Interviewer: The target is a putative transcriptional regulator from Actinomycetes, perhaps one domain of it: MAPAGDEQPSDHRVVCHLDQLLAERQMTLTELARRVGVTVVNLSVLKNDRARAVRFSTLTAICDVLECQPGDVFSVRPTDSPGPPDPSRDAAG
The starting binder, a nanobody, is: QVQLVESGGGLVQAEGSLRLSCLVSGDTSNYVSLGWYRQAPGKQREFVARISRSGSTFYADSVRGRFTISKDNSKKTLYLQMGSLQPEDTAVYYCRLLMYESYWGQGTQVTVSS

The predicted pose of the binder on its target:
């Protein structure tokens, strides 16, 4: 039986780009959560690549607020990539 | 591997125009967006403009109405048309491609004299 919540270790390679989208709009995660109607914790789990799932209704609301498409929010890491980028190592980005 | 090569930078007088190009090579079939950033001496790199795979655009407030981002998928080339240039636009301009992570070019210098 899987643990409760969205914090299970992930077996997927989906990368979330909410950090970039928020920075471009000078919007905080807290403000996005408020406008979407979800908790900051739920968005934080998604933003940090720890979510197992996102409801399409939540994804729709995110895209409406950020004026973007689902393809702007997510990408998939190749299976043979060197380890995932560490935010502390990618200071220039 | 993914490579980005910028060109088109140079010296231009205030109120002038310049077009930057960025040639994208490598396996980029799954890219999310292309963009331009810039960095003036002593300042942090800042966002200039982004174009999504679908063609949707987004601009920093400081350049909106003066700069136009575009792409030509057949030539794998990203463009930045810069108009009404001012000395504060002087910077190294970097092309950026986003897939699962960001890829950057080496930059091209734009200098706007008064």
Where does it sit?

Designer: Mostly on an acidic helical patch and the loop and strand beside it. Binder Arg50, in CDR2, forms salt bridges with target Glu24 and Asp72, and binder Arg96, in CDR3, pairs with Glu24 and hydrogen-bonds to Gln20. Binder Phe47 and Phe58 also lie against Glu24. CDR3 continues over His17 with Leu98 and over Arg77 and Pro78 with Tyr100, while the backbone of Met99 hydrogen-bonds to His17 and Ser75. Residues are numbered sequentially along each chain. Structures and binding outcomes alike are computational estimates; nothing here has been measured.

Interviewer: The first mutant carries R50T and F58D in CDR2 and L98V in CDR3. How does it fare?

Designer: It is predicted to impair binding, so the start remains the current lead. Arg50 holds the two acids, and Phe58 covers target Glu24 and Arg25. The model finds no reliable placement for the mutant. A likely reason is charge: threonine cannot pair with the acids, and Asp58 puts a negative group beside Glu24. The three effects cannot be separated.

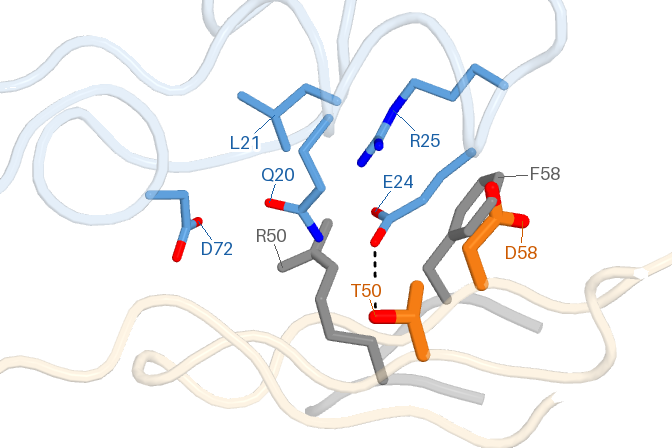
Binder substitutions R50T and F58D near target Gln20, Glu24, Arg25 and Asp72, with old side chains gray, new ones orange and the target blue. The close-ups each come from a single predicted structure, whose polar contacts are dashed; some don't hold up in repeat predictions, and the text doesn't count them.

Interviewer: Next, R50Y with L98V and Y100L, the last two both in CDR3?

Designer: The calculation disfavors this one too, and the lead stands. Tyrosine at 50 lacks the positive charge that pairs with target Glu24 and Asp72, and leucine at 100 lacks the aromatic ring that lies on Arg77 and Pro78. Either loss could contribute, but the prediction offers no dependable new contacts to decide between them.

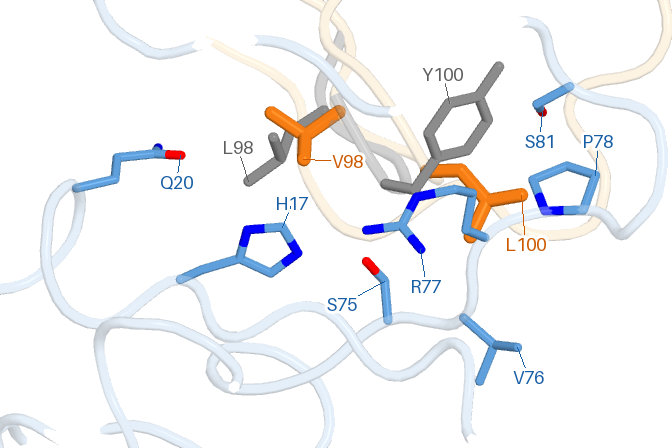
Y100L and L98V, laid onto the earlier design's pose, near target His17, Ser75, Arg77 and Pro78.

Interviewer: And F58K, R96L and Y100L together?

Designer: Ranks worse; nothing is carried forward. Arg96 is the residue that pairs with target Glu24 and hydrogen-bonds to Gln20, and leucine can do neither. Lys58 does bring a positive charge near Glu24, but also near Arg25, and it gives up an aromatic surface. Loss of the Arg96 interactions is a plausible cause, though not an isolated one.

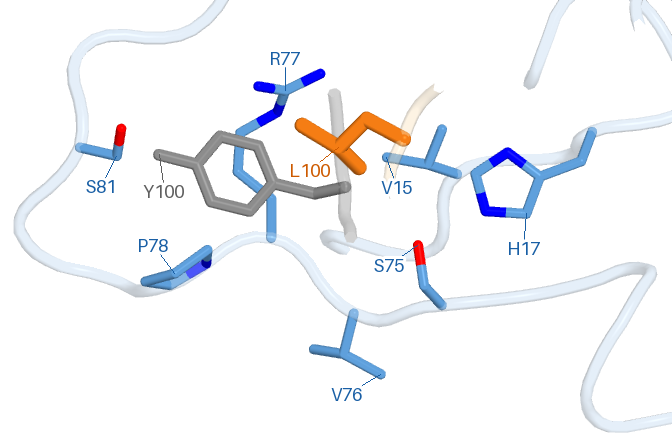
Y100L near target Val15, His17, Arg77 and Pro78.

Interviewer: The next mutant has V32P in CDR1, plus Y100S and S102D in CDR3.

Designer: This combination is predicted to be deleterious, leaving the current lead in place. Val32 rests on target Asp72, Tyr100 covers Arg77 and Pro78, and Ser102 has no lasting contact. Serine at 100 is small and polar, so it probably cannot replace the tyrosine's broad surface. Proline may also disturb CDR1, but the mutant's binding mode is too uncertain to tell.

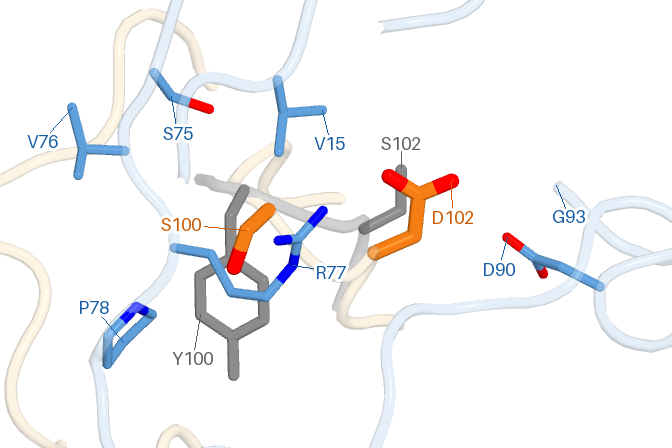
Y100S and S102D, laid onto the earlier design's pose, near target Val15, Arg77, Pro78 and Asp90.

Interviewer: What about R50W and S52N in CDR2, with L98N in CDR3?

Designer: Binding is predicted to suffer, and the lead is unchanged. Tryptophan is large but uncharged, so it cannot form Arg50's salt bridges with target Glu24 and Asp72; that is the simplest inference. Ser52 only grazes Asp72. Asn98 replaces a greasy side chain over His17 with a polar one, and its share of the loss is unknown.

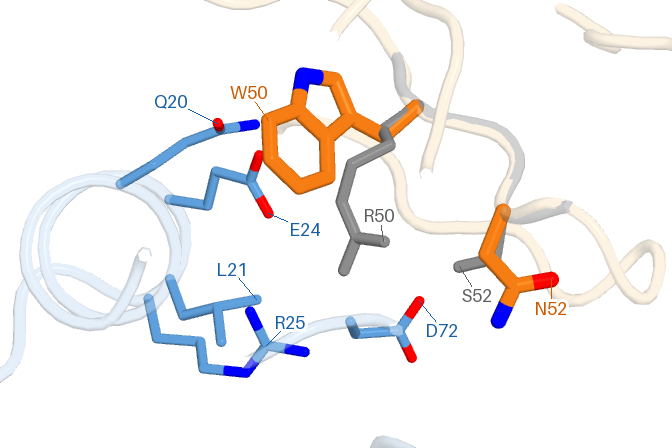
R50W and S52N, laid onto the earlier design's pose, near target Gln20, Glu24, Arg25 and Asp72.

Interviewer: Then S29F in CDR1, R53S in CDR2 and Y100W in CDR3?

Designer: The calculation ranks it worse than the current lead. Neither Ser29 nor Arg53 has a steady contact with the target, which draws attention to position 100. Tryptophan keeps an aromatic surface for Arg77 and Pro78, but it is bulkier than tyrosine and may not fit. That remains tentative, since no credible pose emerges and Phe29 is also a large change.

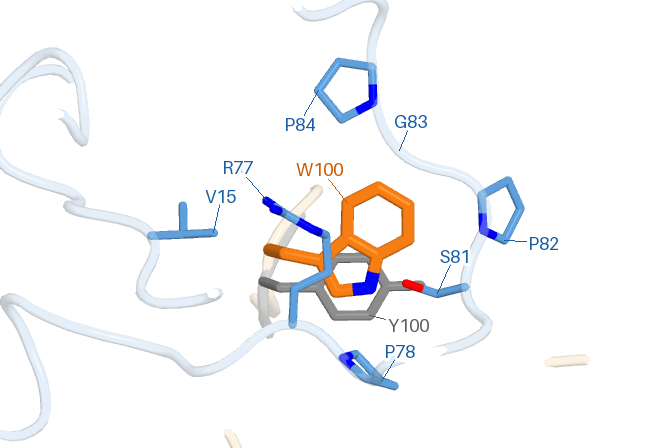
Y100W near target Val15, Arg77, Pro78 and Pro82.

Interviewer: Now a single substitution, L98H in CDR3.

Designer: On its own it is predicted to be harmful, and Leu98 stays. Leucine lies against target His17. Histidine is more polar, although it can hydrogen-bond. With no trustworthy arrangement for this mutant, the contacts do not explain the result. Because nothing else changes, though, the predicted penalty belongs to this substitution in this background.

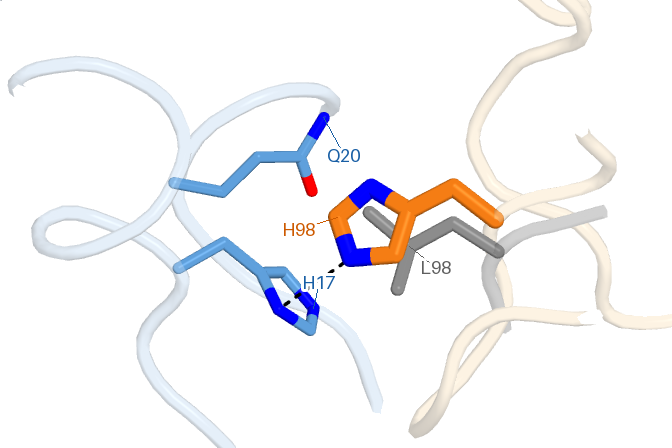
L98H near target His17 and Gln20.

Interviewer: V32Y, F58Q and Y100R, from CDR1, CDR2 and CDR3?

Designer: Disfavored, with the lead untouched. Arginine at 100 comes close to a target arginine, Arg77, so like charges may repel where an aromatic ring used to lie. Gln58 also gives up the aromatic cover over Glu24 and Arg25, and Tyr32 is much larger than valine. No single change can be blamed.

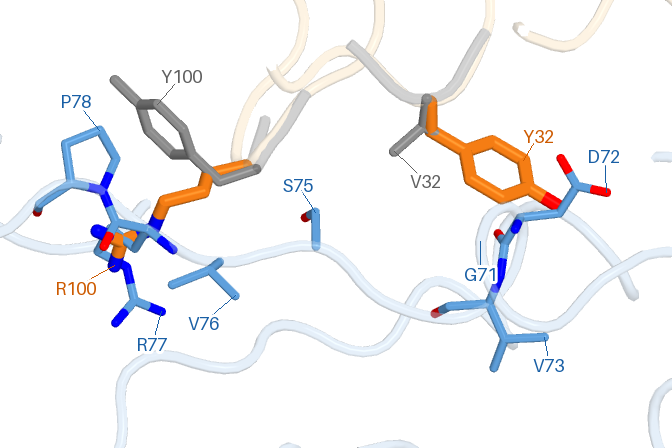
V32Y and Y100R, laid onto the earlier design's pose, near target Asp72, Val73, Arg77 and Pro78.

Interviewer: How about V32I, S54V and Y100S?

Designer: This mutant ranks worse as well. V32I is a mild change, one greasy side chain for a slightly larger one over target Asp72, and Ser54 has no settled contact in the lead. The shrunken, polar residue at 100 is therefore the likelier problem, as it leaves Arg77 and Pro78 with less cover. It is an inference, not a separated effect.

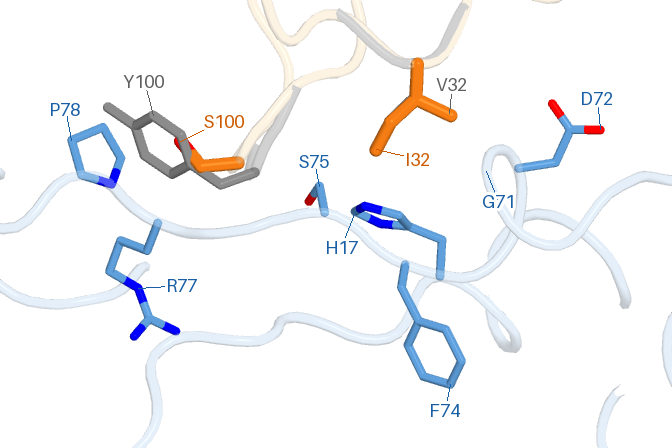
Y100S and V32I, laid onto the earlier design's pose, near target His17, Asp72, Arg77 and Pro78.

Interviewer: V32I again, now with F58I and Y100N?

Designer: Predicted to be deleterious; the lead holds. Two aromatic residues disappear at once: Phe58 from target Glu24 and Arg25, and Tyr100 from Arg77 and Pro78. Isoleucine stays greasy but has no flat ring, and asparagine is small and polar. Losing both rings may matter, but their shares are unknown.

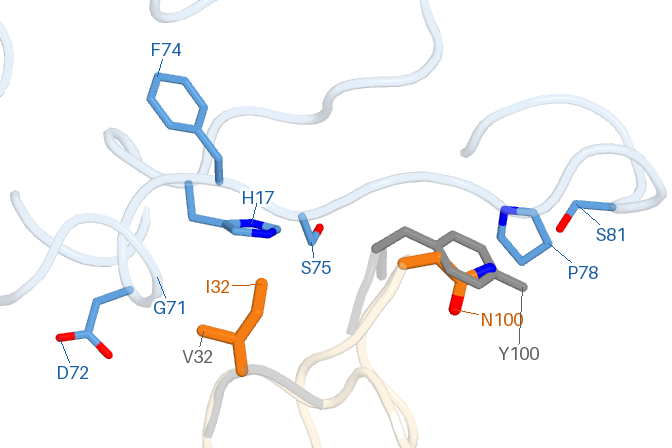
V32I and Y100N, laid onto the earlier design's pose, near target His17, Asp72, Ser75 and Pro78.

Interviewer: And V32A, S56R and Y100S?

Designer: Binding is predicted to weaken, so none of these is kept. Alanine offers target Asp72 less surface than valine, and serine does the same to Arg77 and Pro78 at position 100. Ser56 has no steady partner in the lead, and the added arginine brings no evident rescue. Lost surface is a reasonable reading, without a dependable pose to confirm it.

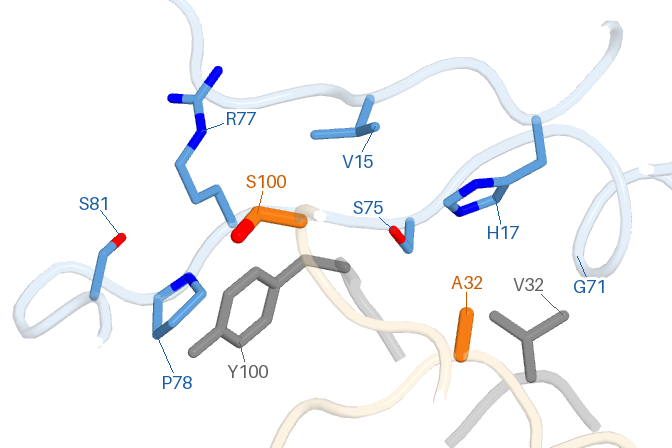
Y100S and V32A near target Val15, His17, Arg77 and Pro78.

Interviewer: F58L in CDR2, with Y100S and E101D in CDR3?

Designer: The calculation places it below the current lead. E101D keeps the negative charge at a position with no steady target contact, so it looks the mildest of the three. F58L and Y100S both remove aromatic rings, from target Glu24 and Arg25 and from Arg77 and Pro78. That shared loss is a possible cause.

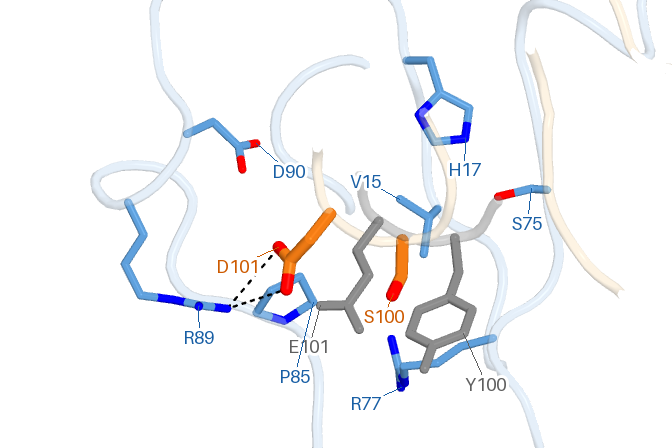
Y100S and E101D near target Val15, His17, Arg77 and Arg89.

Interviewer: V32T and S33E in CDR1, together with Y100S?

Designer: It is predicted to be harmful, and the lead carries on. Ser33 makes only a faint contact with target Gln20. Glutamate there adds a negative charge to a neighborhood that already contains Glu24 and Asp72, so repulsion is plausible. The smaller residue at 100 may contribute too, and the combination cannot separate them.

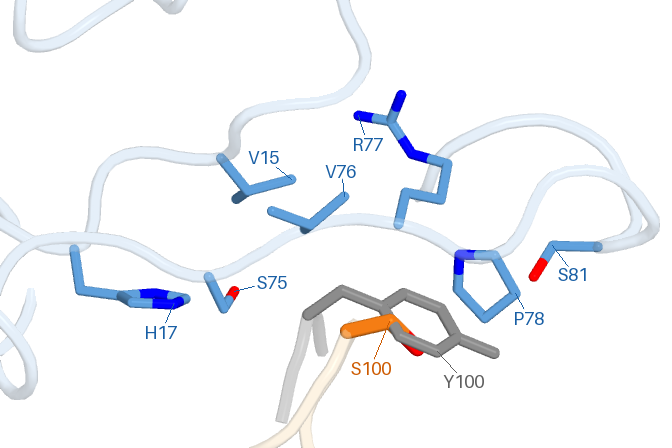
Y100S, laid onto the earlier design's pose, near target Val15, His17, Arg77 and Pro78.

Interviewer: Next come V32N in CDR1 and M99Q and E101V in CDR3.

Designer: Predicted to be neutral: it ranks about level with the lead, which is kept. Here the model does give a clear interface. Asn32 still touches target Asp72 and adds hydrogen bonds to Ser75 and to the backbone of Gly71 and Phe74. Gln99 keeps the backbone hydrogen bonds to His17 and Ser75 that Met99 makes, which do not depend on the side chain. Residue 101 stays without steady contact. Why the extra hydrogen bonds bring no predicted gain is not clear from the contacts.

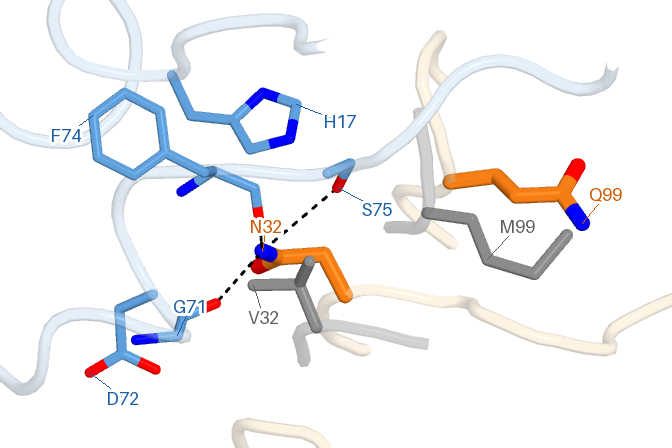
V32N and M99Q near target His17, Gly71, Asp72 and Ser75.

Interviewer: R50W and S52R in CDR2, with Y100F in CDR3?

Designer: Ranks worse, and the start is still the lead. Phe100 keeps the ring and loses only the hydroxyl, a modest change next to R50W, which removes the charge facing target Glu24 and Asp72. Arg52 adds a positive charge near Asp72 but evidently does not compensate. Position 50 is the likelier culprit, though unproven.

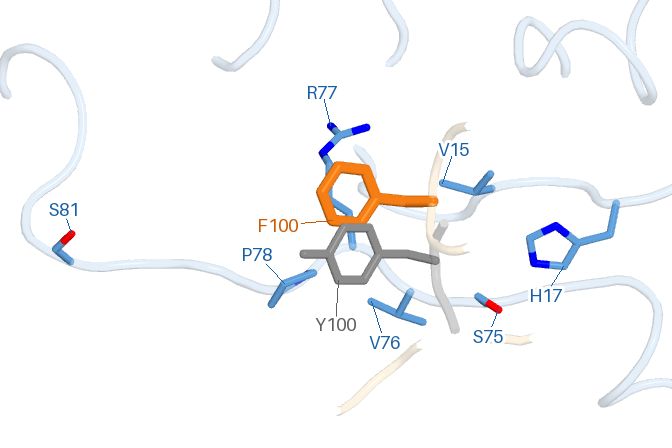
Y100F near target Val15, His17, Arg77 and Pro78.

Interviewer: S52G, L98H and Y100F together?

Designer: This one is predicted to improve binding and becomes the current lead, so all three substitutions carry forward. His98 hydrogen-bonds to target His17 and Gln20 and touches both, where Leu98 met only His17. Phe100 keeps Arg77 and Pro78 and extends to Val15 and Val76, greasy neighbors that suit a ring without a hydroxyl. Gly52 still just grazes Asp72. The backbone hydrogen bond from Met99 to His17 is lost, yet the balance is favorable. The credit belongs to the set, especially as L98H alone ranks worse in the start.

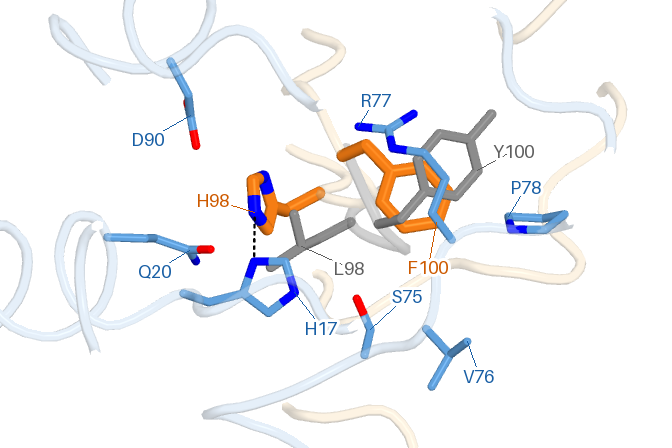
Y100F and L98H near target His17, Gln20, Val76 and Arg77.

Interviewer: From that new lead, what does H98L do, with Gly52 and Phe100 retained?

Designer: It is predicted to impair binding, so His98 stays. Leucine keeps contact with target His17 but loses the hydrogen bonds to His17 and Gln20. Met99 regains its backbone hydrogen bond to His17, which does not make up the difference. In this background histidine's polar contacts probably help, whereas in the start the same residue is unfavorable. The value of His98 thus depends on its surroundings.

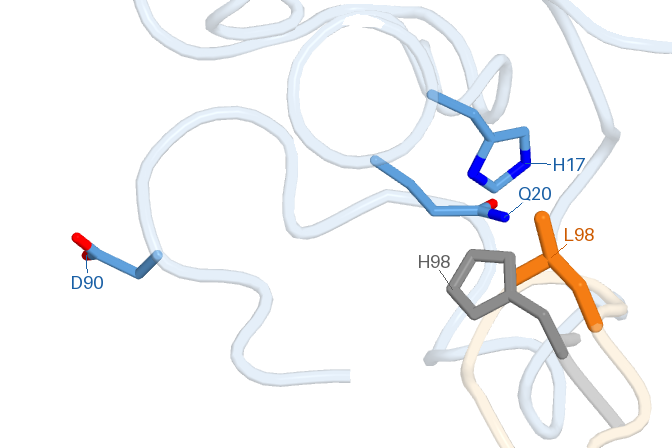
H98L near target His17, Gln20 and Asp90.

Interviewer: And S33L in CDR1, alone?

Designer: Strongly favored: it ranks far better and becomes the current lead. Ser33 has no steady contact in the previous lead, while Leu33 lies against target Leu21 and Asp72. A greasy side chain meeting Leu21 is a natural reason. Arg50 shifts as well: its side chain gains hydrogen bonds to the backbone of Leu66 and Glu67, but loses the Asp72 salt bridge. His98 gives up its hydrogen bond to Gln20. The net gain is credited to S33L, the only substitution.

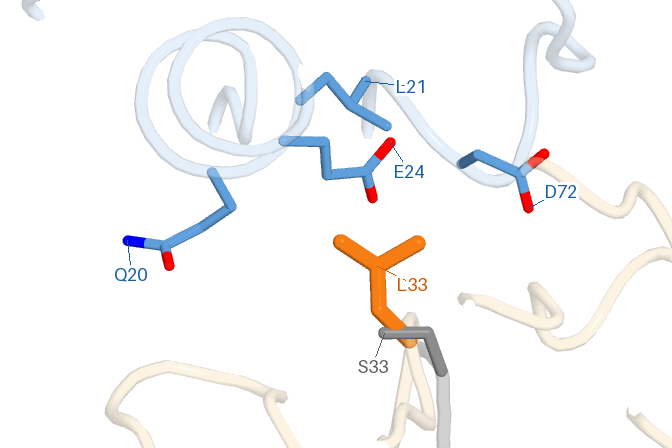
S33L near target Gln20, Leu21, Glu24 and Asp72.

Interviewer: On top of that, G52D in CDR2 with R96H and F100W in CDR3?

Designer: Predicted to be highly deleterious, ranking far worse, so the lead is retained. Asp52 would put a negative charge near target Asp72, where repulsion is likely. Arg96 hydrogen-bonds to Gln20 in the lead, and Phe100 covers Val15, Val76, Arg77 and Pro78; a bulkier tryptophan may not fit there. No convincing pose shows which change costs most.

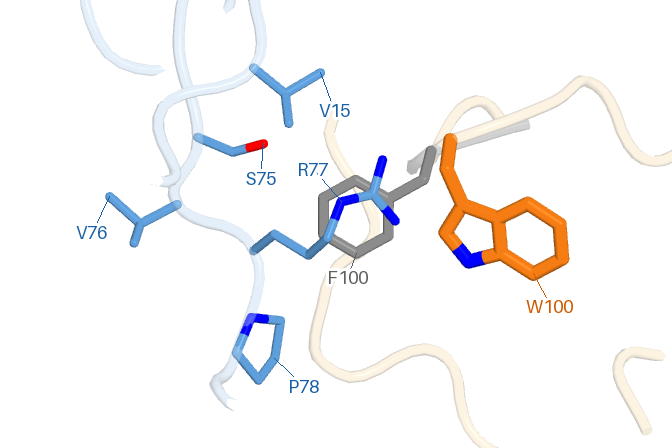
F100W, laid onto the earlier design's pose, near target Val15, Val76, Arg77 and Pro78.

Interviewer: Which design is best overall, then?

Designer: The one with S33L, S52G, L98H and Y100F, predicted to bind far better than the start: QVQLVESGGGLVQAEGSLRLSCLVSGDTSNYVLLGWYRQAPGKQREFVARIGRSGSTFYADSVRGRFTISKDNSKKTLYLQMGSLQPEDTAVYYCRLHMFESYWGQGTQVTVSS

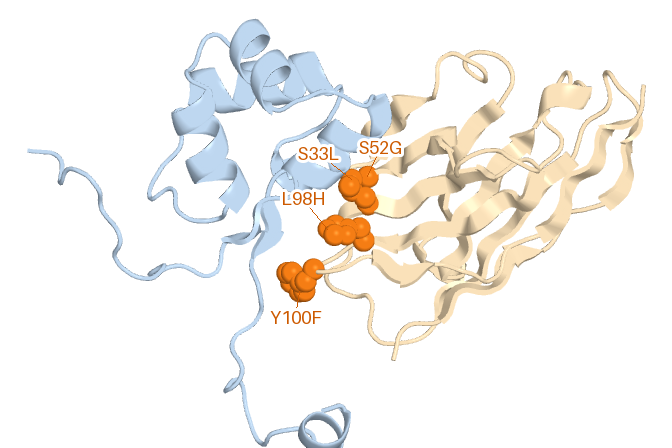
The whole modelled complex, with the target pale blue, the nanobody pale orange and the side chains that differ from the start shown as orange spheres.

Interviewer: What does this target want from a binder?

Designer: The clearest preference is a greasy side chain at binder position 33, facing target Leu21; leucine's large predicted gain is isolated, while glutamate there appears only in a losing combination. At 100, the predictions favor a phenylalanine-sized ring over Val15, Val76, Arg77 and Pro78. Small, polar, charged or ringless replacements all rank worse, as does tryptophan, but always in company.

At 50, they favor arginine for Glu24 and the nearby backbone; threonine, tyrosine and tryptophan all appear in losing mutants. Arg96, near Gln20, and Phe58, over Glu24 and Arg25, are also best kept, with the same caution about combined changes. Histidine at 98 is favored only alongside Phe100 and Gly52, and Gly52's own share is unresolved. Position 32 looks more permissive, since asparagine is neutral in one combination.

What the predictions advise against is extra negative charge near Glu24 and Asp72, loss of the arginines, and judging a substitution apart from its background.